A binder for this bacterial MarR family transcriptional regulator has to cover a chemically mixed site: leucine and valine on one helical surface, charged and polar side chains farther along, and a loop with backbone groups open to hydrogen bonding. The problem is to bury the greasy parts without stranding the polar ones.

Target sequence: MPIEDEIKQSTFSSEKEKLLVNLLFTCGWVETNQQRFFKQHGISPQQYNVMRILRGQKGQSIPITAVSERMIDRMSNTSRLVDKLCKKGYVNRETCESDRRAVDLAITESGLQLLWKLDAELMDLQDKLITLTEQELIQLSTLLDKLRDKSNYEFNL

Starting design, a 91-residue minibinder: GKEELKELEKQLKELQSKAFPKEPEGLQHMLNQYKEILRELKKLDPDDMDVQFLVVVARKAVKLTELLLMFAEAREERERRRRGGGGRRRQ

Structure prediction before any mutation:
């Protein structure tokens, strides 16, 4: 569905304006579909990200602060997310041997099994949501990278 | 509670069914409505997954409406200047 139909408006001053609106809408569309998917599995995308970070530690426990630093959404309360995952049996808290006041986190076998299932089902979701041809995917990705080229604009500075 | 969440969901769906206004005043009104829904949702249980979902939807709508408002205000300012608009804004 064209962006004009999605927002029920066709008044754009330029193709640049239209693109900015379309990008913002499309990002929200992706986010909404991901949120719906994880809701069906009884977890949030943020909880999924905590579990994914912990799986990446290959069985080693890491401090909760290290998890927080790796979270994409800095606004998330990592302690609260961990509490919920512990109650569900997907994450364990352990006392850090080098600092008795530190709390180390590790994913459980049950958490790993959930991630295994979710990884497969996320692939199926991607196939349903993203129906572009391989050529179209490459073209769009290349154009998005070109759009963000630092030689054109300095966002972080 | 559940009744408050269902009412906020209904309000959100009603707003999303409407065309975005072209004029800044209509966009500002719609923005205020989305912001109020978002504010009320944030008073609810942050661990409730239905609440989390509606927060995402409302936040998306706020961001989109803000962008459209910015563009609509810019259009009105350009038209005011083209018509020989009021005195200079620099003081």
């Amino acid at each position: 569905m064209p962006i004009e139909d999605e927002i029920k408006q066709s008044t754009f001053s330029s193709e640049k304006e239209k693109l900015l609106v379309n990008l913002l809408f499309t990002c929200g569309w992706v986010e909404t579909n991901q949120q719906r998917f994880f809701k069906q599995h009884g977890i949030s995308p943020q909880q999924y990200n905590v579990m994914r970070i912990l799986r990446g530690q290959k069985g080693q426990s890491i401090p909760i602060t290290a998890v927080s630093e790796r979270m994409i959404d800095r606004m998330s309360n990592t302690s609260r997310l961990v509490d919920k995952l512990c109650k569900k049996g997907y994450v364990n808290r352990e006392t850090c041997e080098s600092d008795r006041r530190a709390v180390d986190l590790a994913i459980t076998e049950s958490g790993l099994q959930l991630l295994w299932k979710l990884d497969a089902e996320l692939m199926d979701l991607q196939d349903k949501l993203i129906t572009l041809t391989e050529q179209e995917l490459i073209q769009l990705s290349t154009l998005l990278d070109k759009l963000r080229d630092k030689s054109n604009y300095e966002f972080n500075l | 509670g559940k009744e408050e969440l269902k009412e906020l969901e209904k309000q959100l769906k009603e707003l999303q069914s409407k065309a975005f206004p072209k004029e800044p005043e209509g966009l500002q009104h719609m923005l205020n409505q989305y912001k109020e829904i978002l504010r009320e949702l944030k008073k609810l249980d942050p661990d409730d997954m239905d609440v989390q979902f509606l927060v995402v939807v409302a936040r998306k709508a706020v961001k989109l409406t803000e962008l459209l408002l910015m563009f609509a205000e810019a259009r009105e300012e350009r038209e005011r200047r083209r018509r020989g608009g009021g005195g200079r804004r620099r003081q």

Every structure here, and every gain, loss or neutral effect, is a computational estimate rather than a measurement. The binder lays its third helix along the target, while the loop after its first helix meets target residues 7 to 9. Swaps are always in the binder, and the starting sequence serves as the best design so far until a variant displaces it.

The first variant pairs Phe71Tyr with Arg78Asp, both in the third helix. Phe71 rests against the target's Glu17, Leu20 and Val21, and Arg78 hydrogen-bonds to its Ser13. The modelled interface deteriorates, and no reliable pose emerges. A hydroxyl in a partly greasy patch could be costly, as could losing a long hydrogen-bond donor.

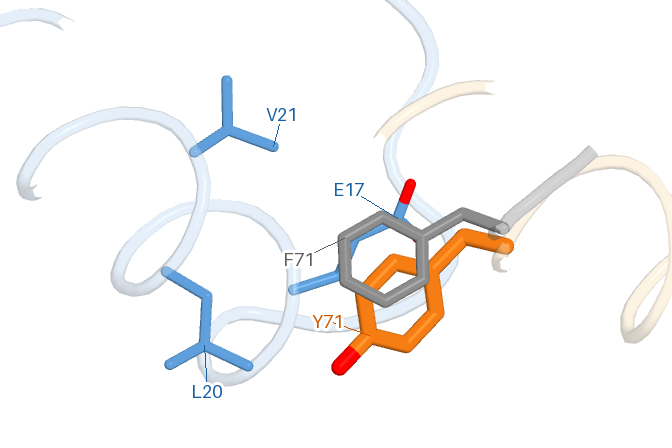
Phe71Tyr beside target Glu17, Leu20 and Val21, with the old side chain gray, the new one orange and the target's residues blue. These views use one predicted model apiece and draw its polar contacts as dashes; the text counts only contacts that most of the models share.

Next come Phe20Tyr and Phe53Asp. Binder Phe20, in the loop, packs against target Ile7 and makes backbone hydrogen bonds with Ile7 and Gln9; Phe53, in the third helix, covers target Thr32, Gln35 and Arg36. Predicted affinity decreases. The binder cannot be placed with confidence, but a small carboxylate would plausibly leave bare much of what the Phe53 ring covers.

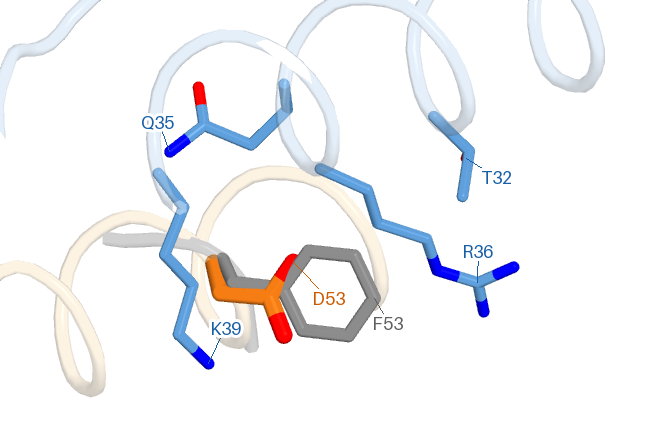
Phe53Asp with target Thr32, Gln35, Arg36 and Lys39.

Met49Asp and Phe53Trp change neighboring turns of the third helix, where Met49 touches target Gly42 and Ile43 and Phe53 lies over Thr32, Gln35 and Arg36. This variant is expected to be a weaker binder. Its pose is too uncertain to read, so aspartate may be too short or tryptophan too bulky.

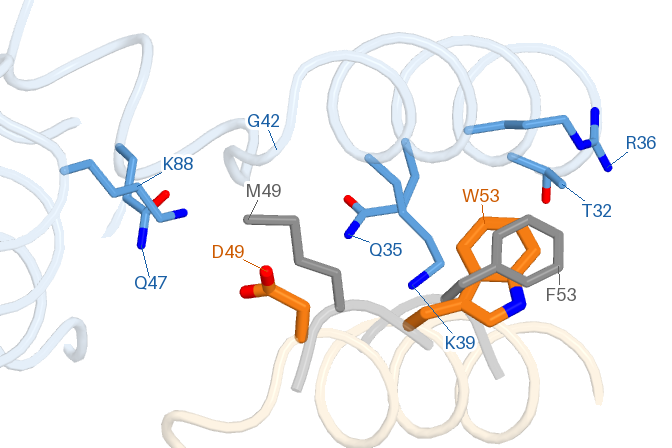
Met49Asp and Phe53Trp near target Thr32, Gln35, Arg36, Lys39 and Gly42.

Asp47Glu lengthens a loop residue that forms salt bridges with target Arg80 and Lys84, and Leu68Lys replaces a third-helix contact with target Val21. The pair is computed to be unfavorable, again without a dependable pose. Putting a charge against valine seems the likelier problem, though the longer acid may also fit poorly.

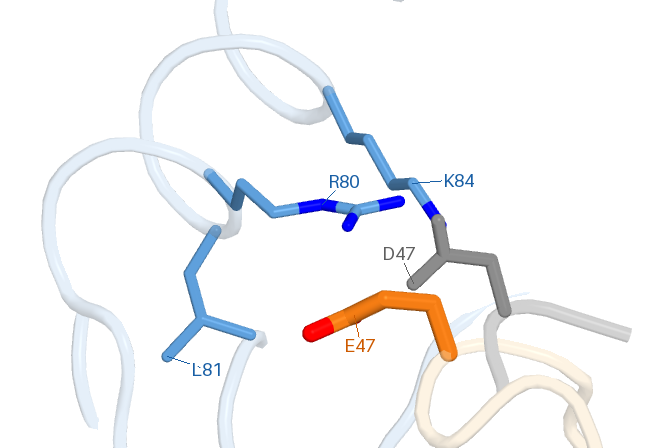
Asp47Glu near target Arg80, Leu81 and Lys84.

Phe20Tyr returns, at the loop's contact with target Ile7 and Gln9, now with Lys60Asn. Lys60, in the third helix, leans on target Phe25 and Gly28. The modelled interface improves greatly, and this becomes the best design so far. Tyr20 keeps the phenylalanine's contacts, while Asn60 stays against Gly28 and hydrogen-bonds to target Glu31. A compact amide may suit this spot better than lysine, although neither swap is tested alone. The result also points to Asp53 as the earlier liability.

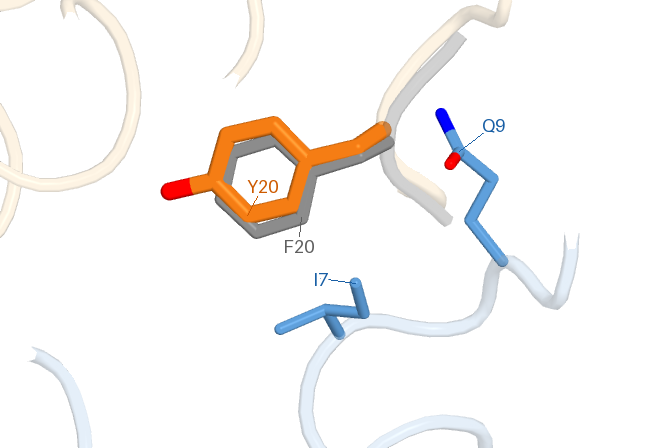
Phe20Tyr next to target Ile7 and Gln9.

Tyr20Val removes the ring lying on target Ile7, and Arg59Lys alters a third-helix residue that forms a salt bridge with target Glu31. Predicted affinity decreases. Val20 trades the Ile7 and Gln9 contacts for a backbone bond to target Lys8, nearby binder residues lose contacts, and Lys59 finds no stable partner. The ring probably positions the loop, and lysine apparently cannot stand in for arginine.

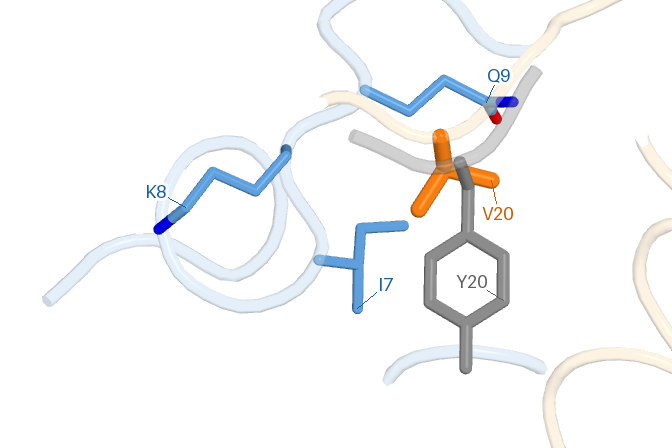
Tyr20Val among target Ile7, Lys8 and Gln9.

In the following variant, Lys22Asp changes a loop residue touching target Gln9 and Thr11, and Glu73Gln changes a third-helix position with no lasting target contact. The result is expected to be a stronger binder, so both swaps are carried forward. Asp22 keeps both contacts and adds a hydrogen bond to Thr11, which may steady the loop. Binder Met49 also reaches target Lys39. Gln73 remains out of contact, so any contribution from it is likely indirect.

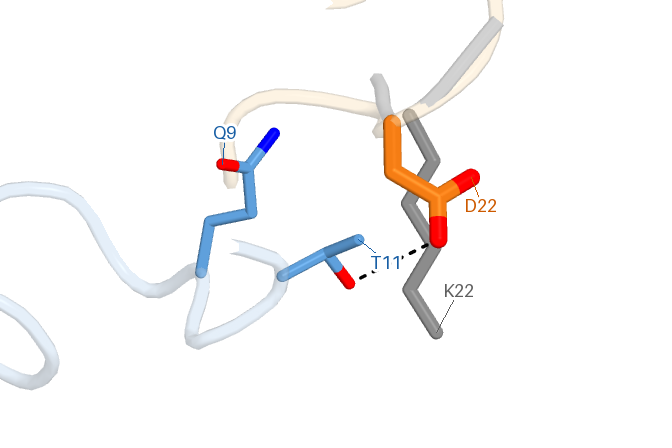
Lys22Asp beside target Gln9 and Thr11.

Met30Gln falls in the second helix, without steady target contact, while Asp50Glu extends the third-helix acid paired with target Lys39. Predicted affinity is about unchanged, and the swaps are not kept. Glu50 preserves the salt bridge, and binder Phe53 now also touches Lys39. The flexible lysine seems to accept either acid.

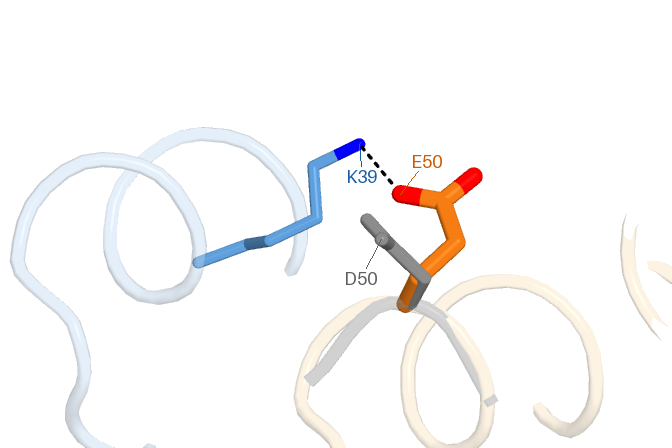
Asp50Glu with target Lys39.

Gln16Leu alters a first-helix residue that only grazes target Lys8, and Met49Glu replaces the side chain against target Lys39, Gly42 and Ile43. The pair is computed to be neutral and is set aside. Leu16 remains peripheral; Glu49 keeps the packing and forms a salt bridge with target Lys88. That bridge may merely repay the cost of stripping water from the carboxylate.

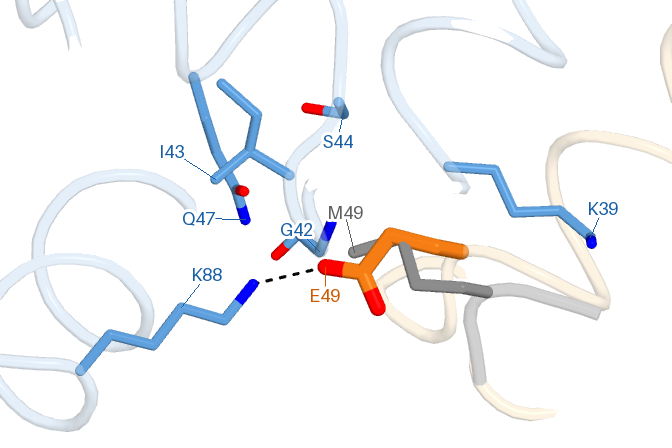
Met49Glu near target Lys39, Gly42, Ile43 and Lys88.

Met49Leu revisits that contact with target Lys39, Gly42 and Ile43, accompanied by Thr65Ala at a third-helix position with no steady partner. The modelled interface improves, giving a new best design so far. Leu49 retains those neighbors and adds target Ser44. A branched, less flexible hydrocarbon may fit more snugly, while Ala65, still out of contact, could help by favoring the helix.

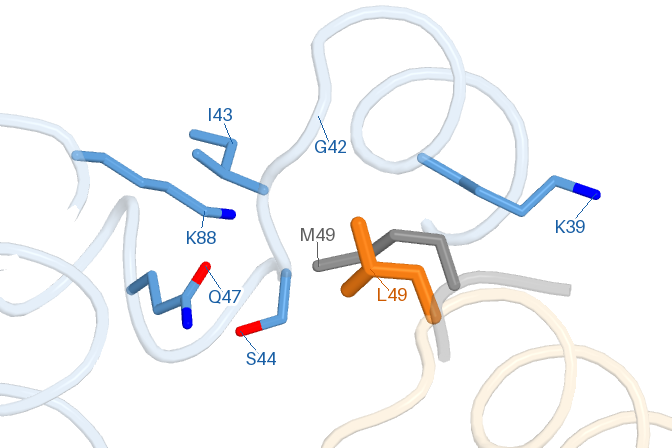
Met49Leu against target Lys39, Gly42, Ile43 and Ser44.

Val56His and Leu68Phe put rings on the third helix, where Val56 meets target Glu31 and Gln35, and Leu68 meets Ile7 and Val21. Predicted affinity decreases sharply. His56 hydrogen-bonds to target Thr32 and Phe68 reaches Gln9, but the binder's loop loses its backbone bonds from Tyr20 to Ile7 and from Pro21 to Gln9. The added bulk may disturb the loop pairing, outweighing the local gains.

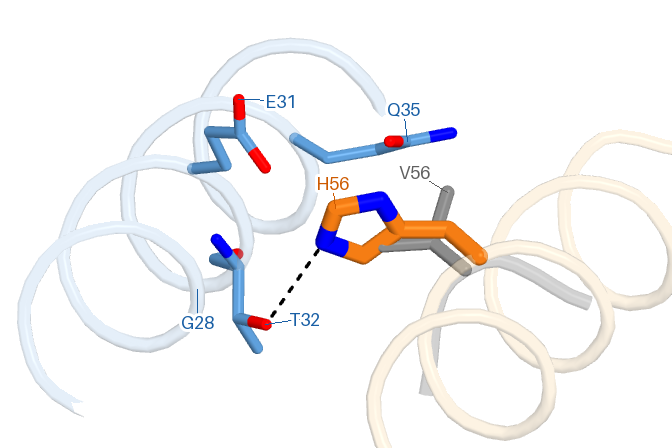
Val56His near target Gly28, Glu31, Thr32 and Gln35.

Ala19Leu enlarges a loop residue resting on target Lys8, and Leu49Gln makes the contact with target Lys39, Gly42, Ile43 and Ser44 polar. This variant is expected to be a much weaker binder. Gln49 hydrogen-bonds to the Gly42 backbone but gives up Ser44. Leu19 still touches Lys8, yet binder Tyr20 loses its backbone bond to Ile7. Since polar Glu49 was tolerated earlier, loop disruption may account for much of the drop.

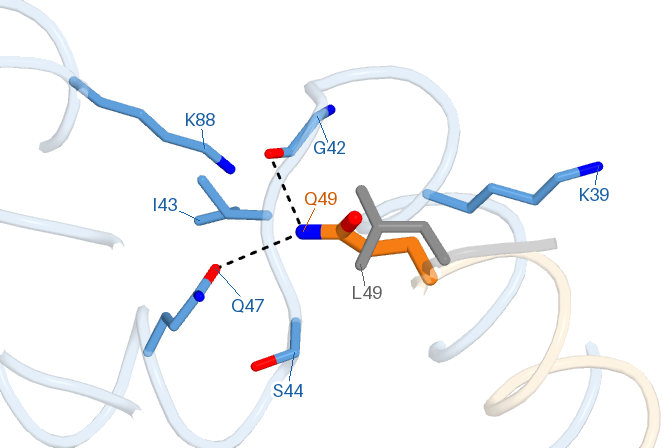
Leu49Gln among target Lys39, Gly42, Ile43 and Ser44.

Phe53Leu shrinks the cover over target Thr32, Gln35 and Arg36, while Asn60Tyr enlarges the residue facing target Gly28 and Glu31. The modelled interface holds roughly level, and neither swap is adopted. Leu53 trades Thr32 for Lys39; Tyr60 keeps a hydrogen bond to Glu31 and spreads onto target Leu24 and Cys27. Both may be tolerated, or one may offset the other.

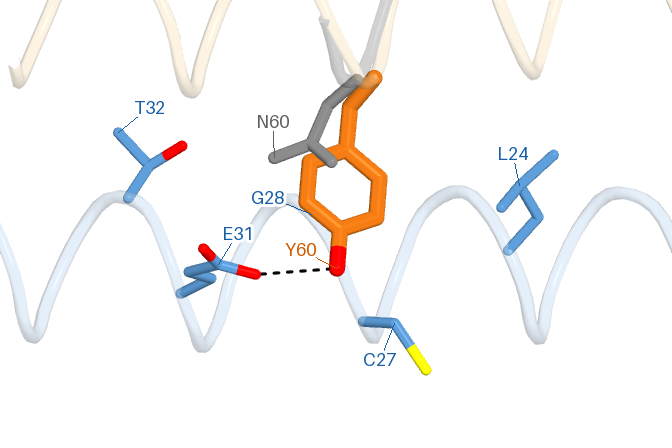
Asn60Tyr with target Leu24, Cys27, Gly28 and Glu31.

Pro46Glu changes a loop residue that just brushes target Arg80, and Val56Asp changes the contact with target Glu31 and Gln35. Together they are computed to be unfavorable. Glu46 forms a salt bridge with Arg80, but binder Asp47 stops packing there. Asp56 sits close to the like-charged Glu31, and the bridge from binder Arg59 to Glu31 disappears, suggesting that repulsion drives the loss.

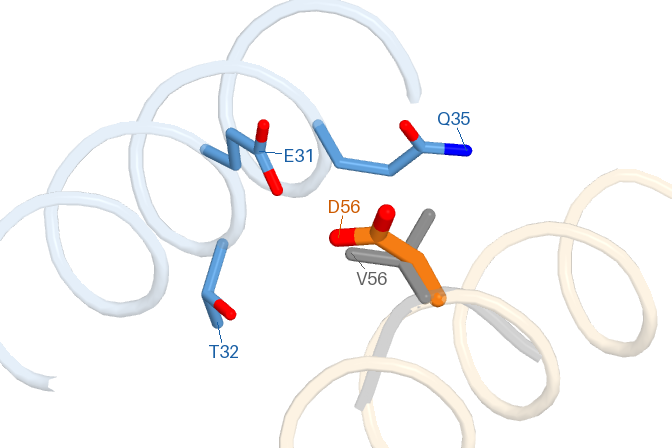
Val56Asp beside target Glu31, Thr32 and Gln35.

Pro21Thr is combined with Leu68Phe. Binder Pro21 makes a backbone hydrogen bond to target Gln9, and Leu68 packs against target Ile7 and Val21. Predicted affinity decreases. Phe68 adds target Gln9 and Phe12, but Thr21 makes no stable contact, Tyr20 loses its backbone bond to Ile7, and Asp22 lets go of Gln9 and its bond to Thr11. Both Phe68 variants loosen this loop, which suggests crowding, though losing proline's rigidity may contribute.

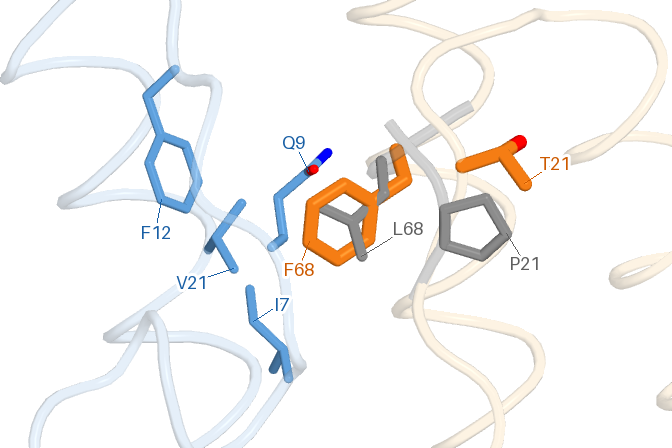
Leu68Phe and Pro21Thr near target Ile7, Gln9, Phe12 and Val21.

The best design overall carries Phe20Tyr, Lys22Asp, Met49Leu, Lys60Asn, Thr65Ala and Glu73Gln. It has a confidently modelled interface and is expected to be a much stronger binder than the start.

Final sequence: GKEELKELEKQLKELQSKAYPDEPEGLQHMLNQYKEILRELKKLDPDDLDVQFLVVVARNAVKLAELLLMFAQAREERERRRRGGGGRRRQ

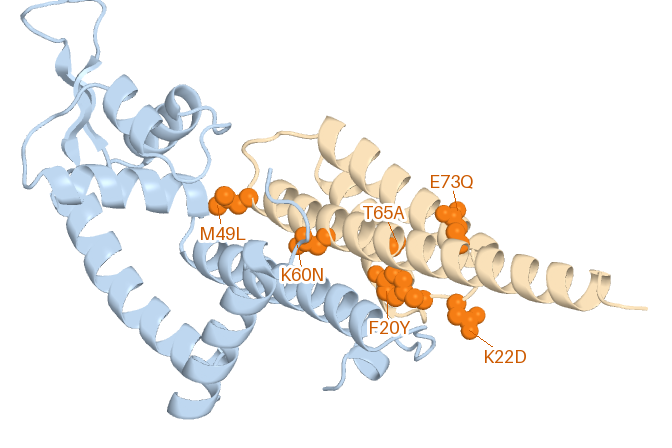
The whole final complex, with the target pale blue, the binder pale orange and side chains that differ from the start shown as orange spheres.

For this target, the predictions favor a binder loop that stays paired with target residues 7 to 11, using a small Ala19, an aromatic residue at 20, Pro21 and a hydrogen-bonding Asp22. Along the binder's third helix, they favor Leu67, Leu68 and Phe71 over the target's Leu20, Val21 and Leu24 patch, leucine at 49, phenylalanine or perhaps leucine at 53, and a compact, uncharged Val56.

The favored polar contacts place binder Arg59 and a neutral hydrogen-bond donor at 60 against target Glu31, either acid at 50 against Lys39, and Asp47 against Arg80 and Lys84. The predictions argue against aspartate at binder positions 53 and 56, charge or extra bulk at 68, and new local contacts that come at the expense of the loop's backbone bonds. Because all swaps come in pairs, these single-position preferences remain inferences.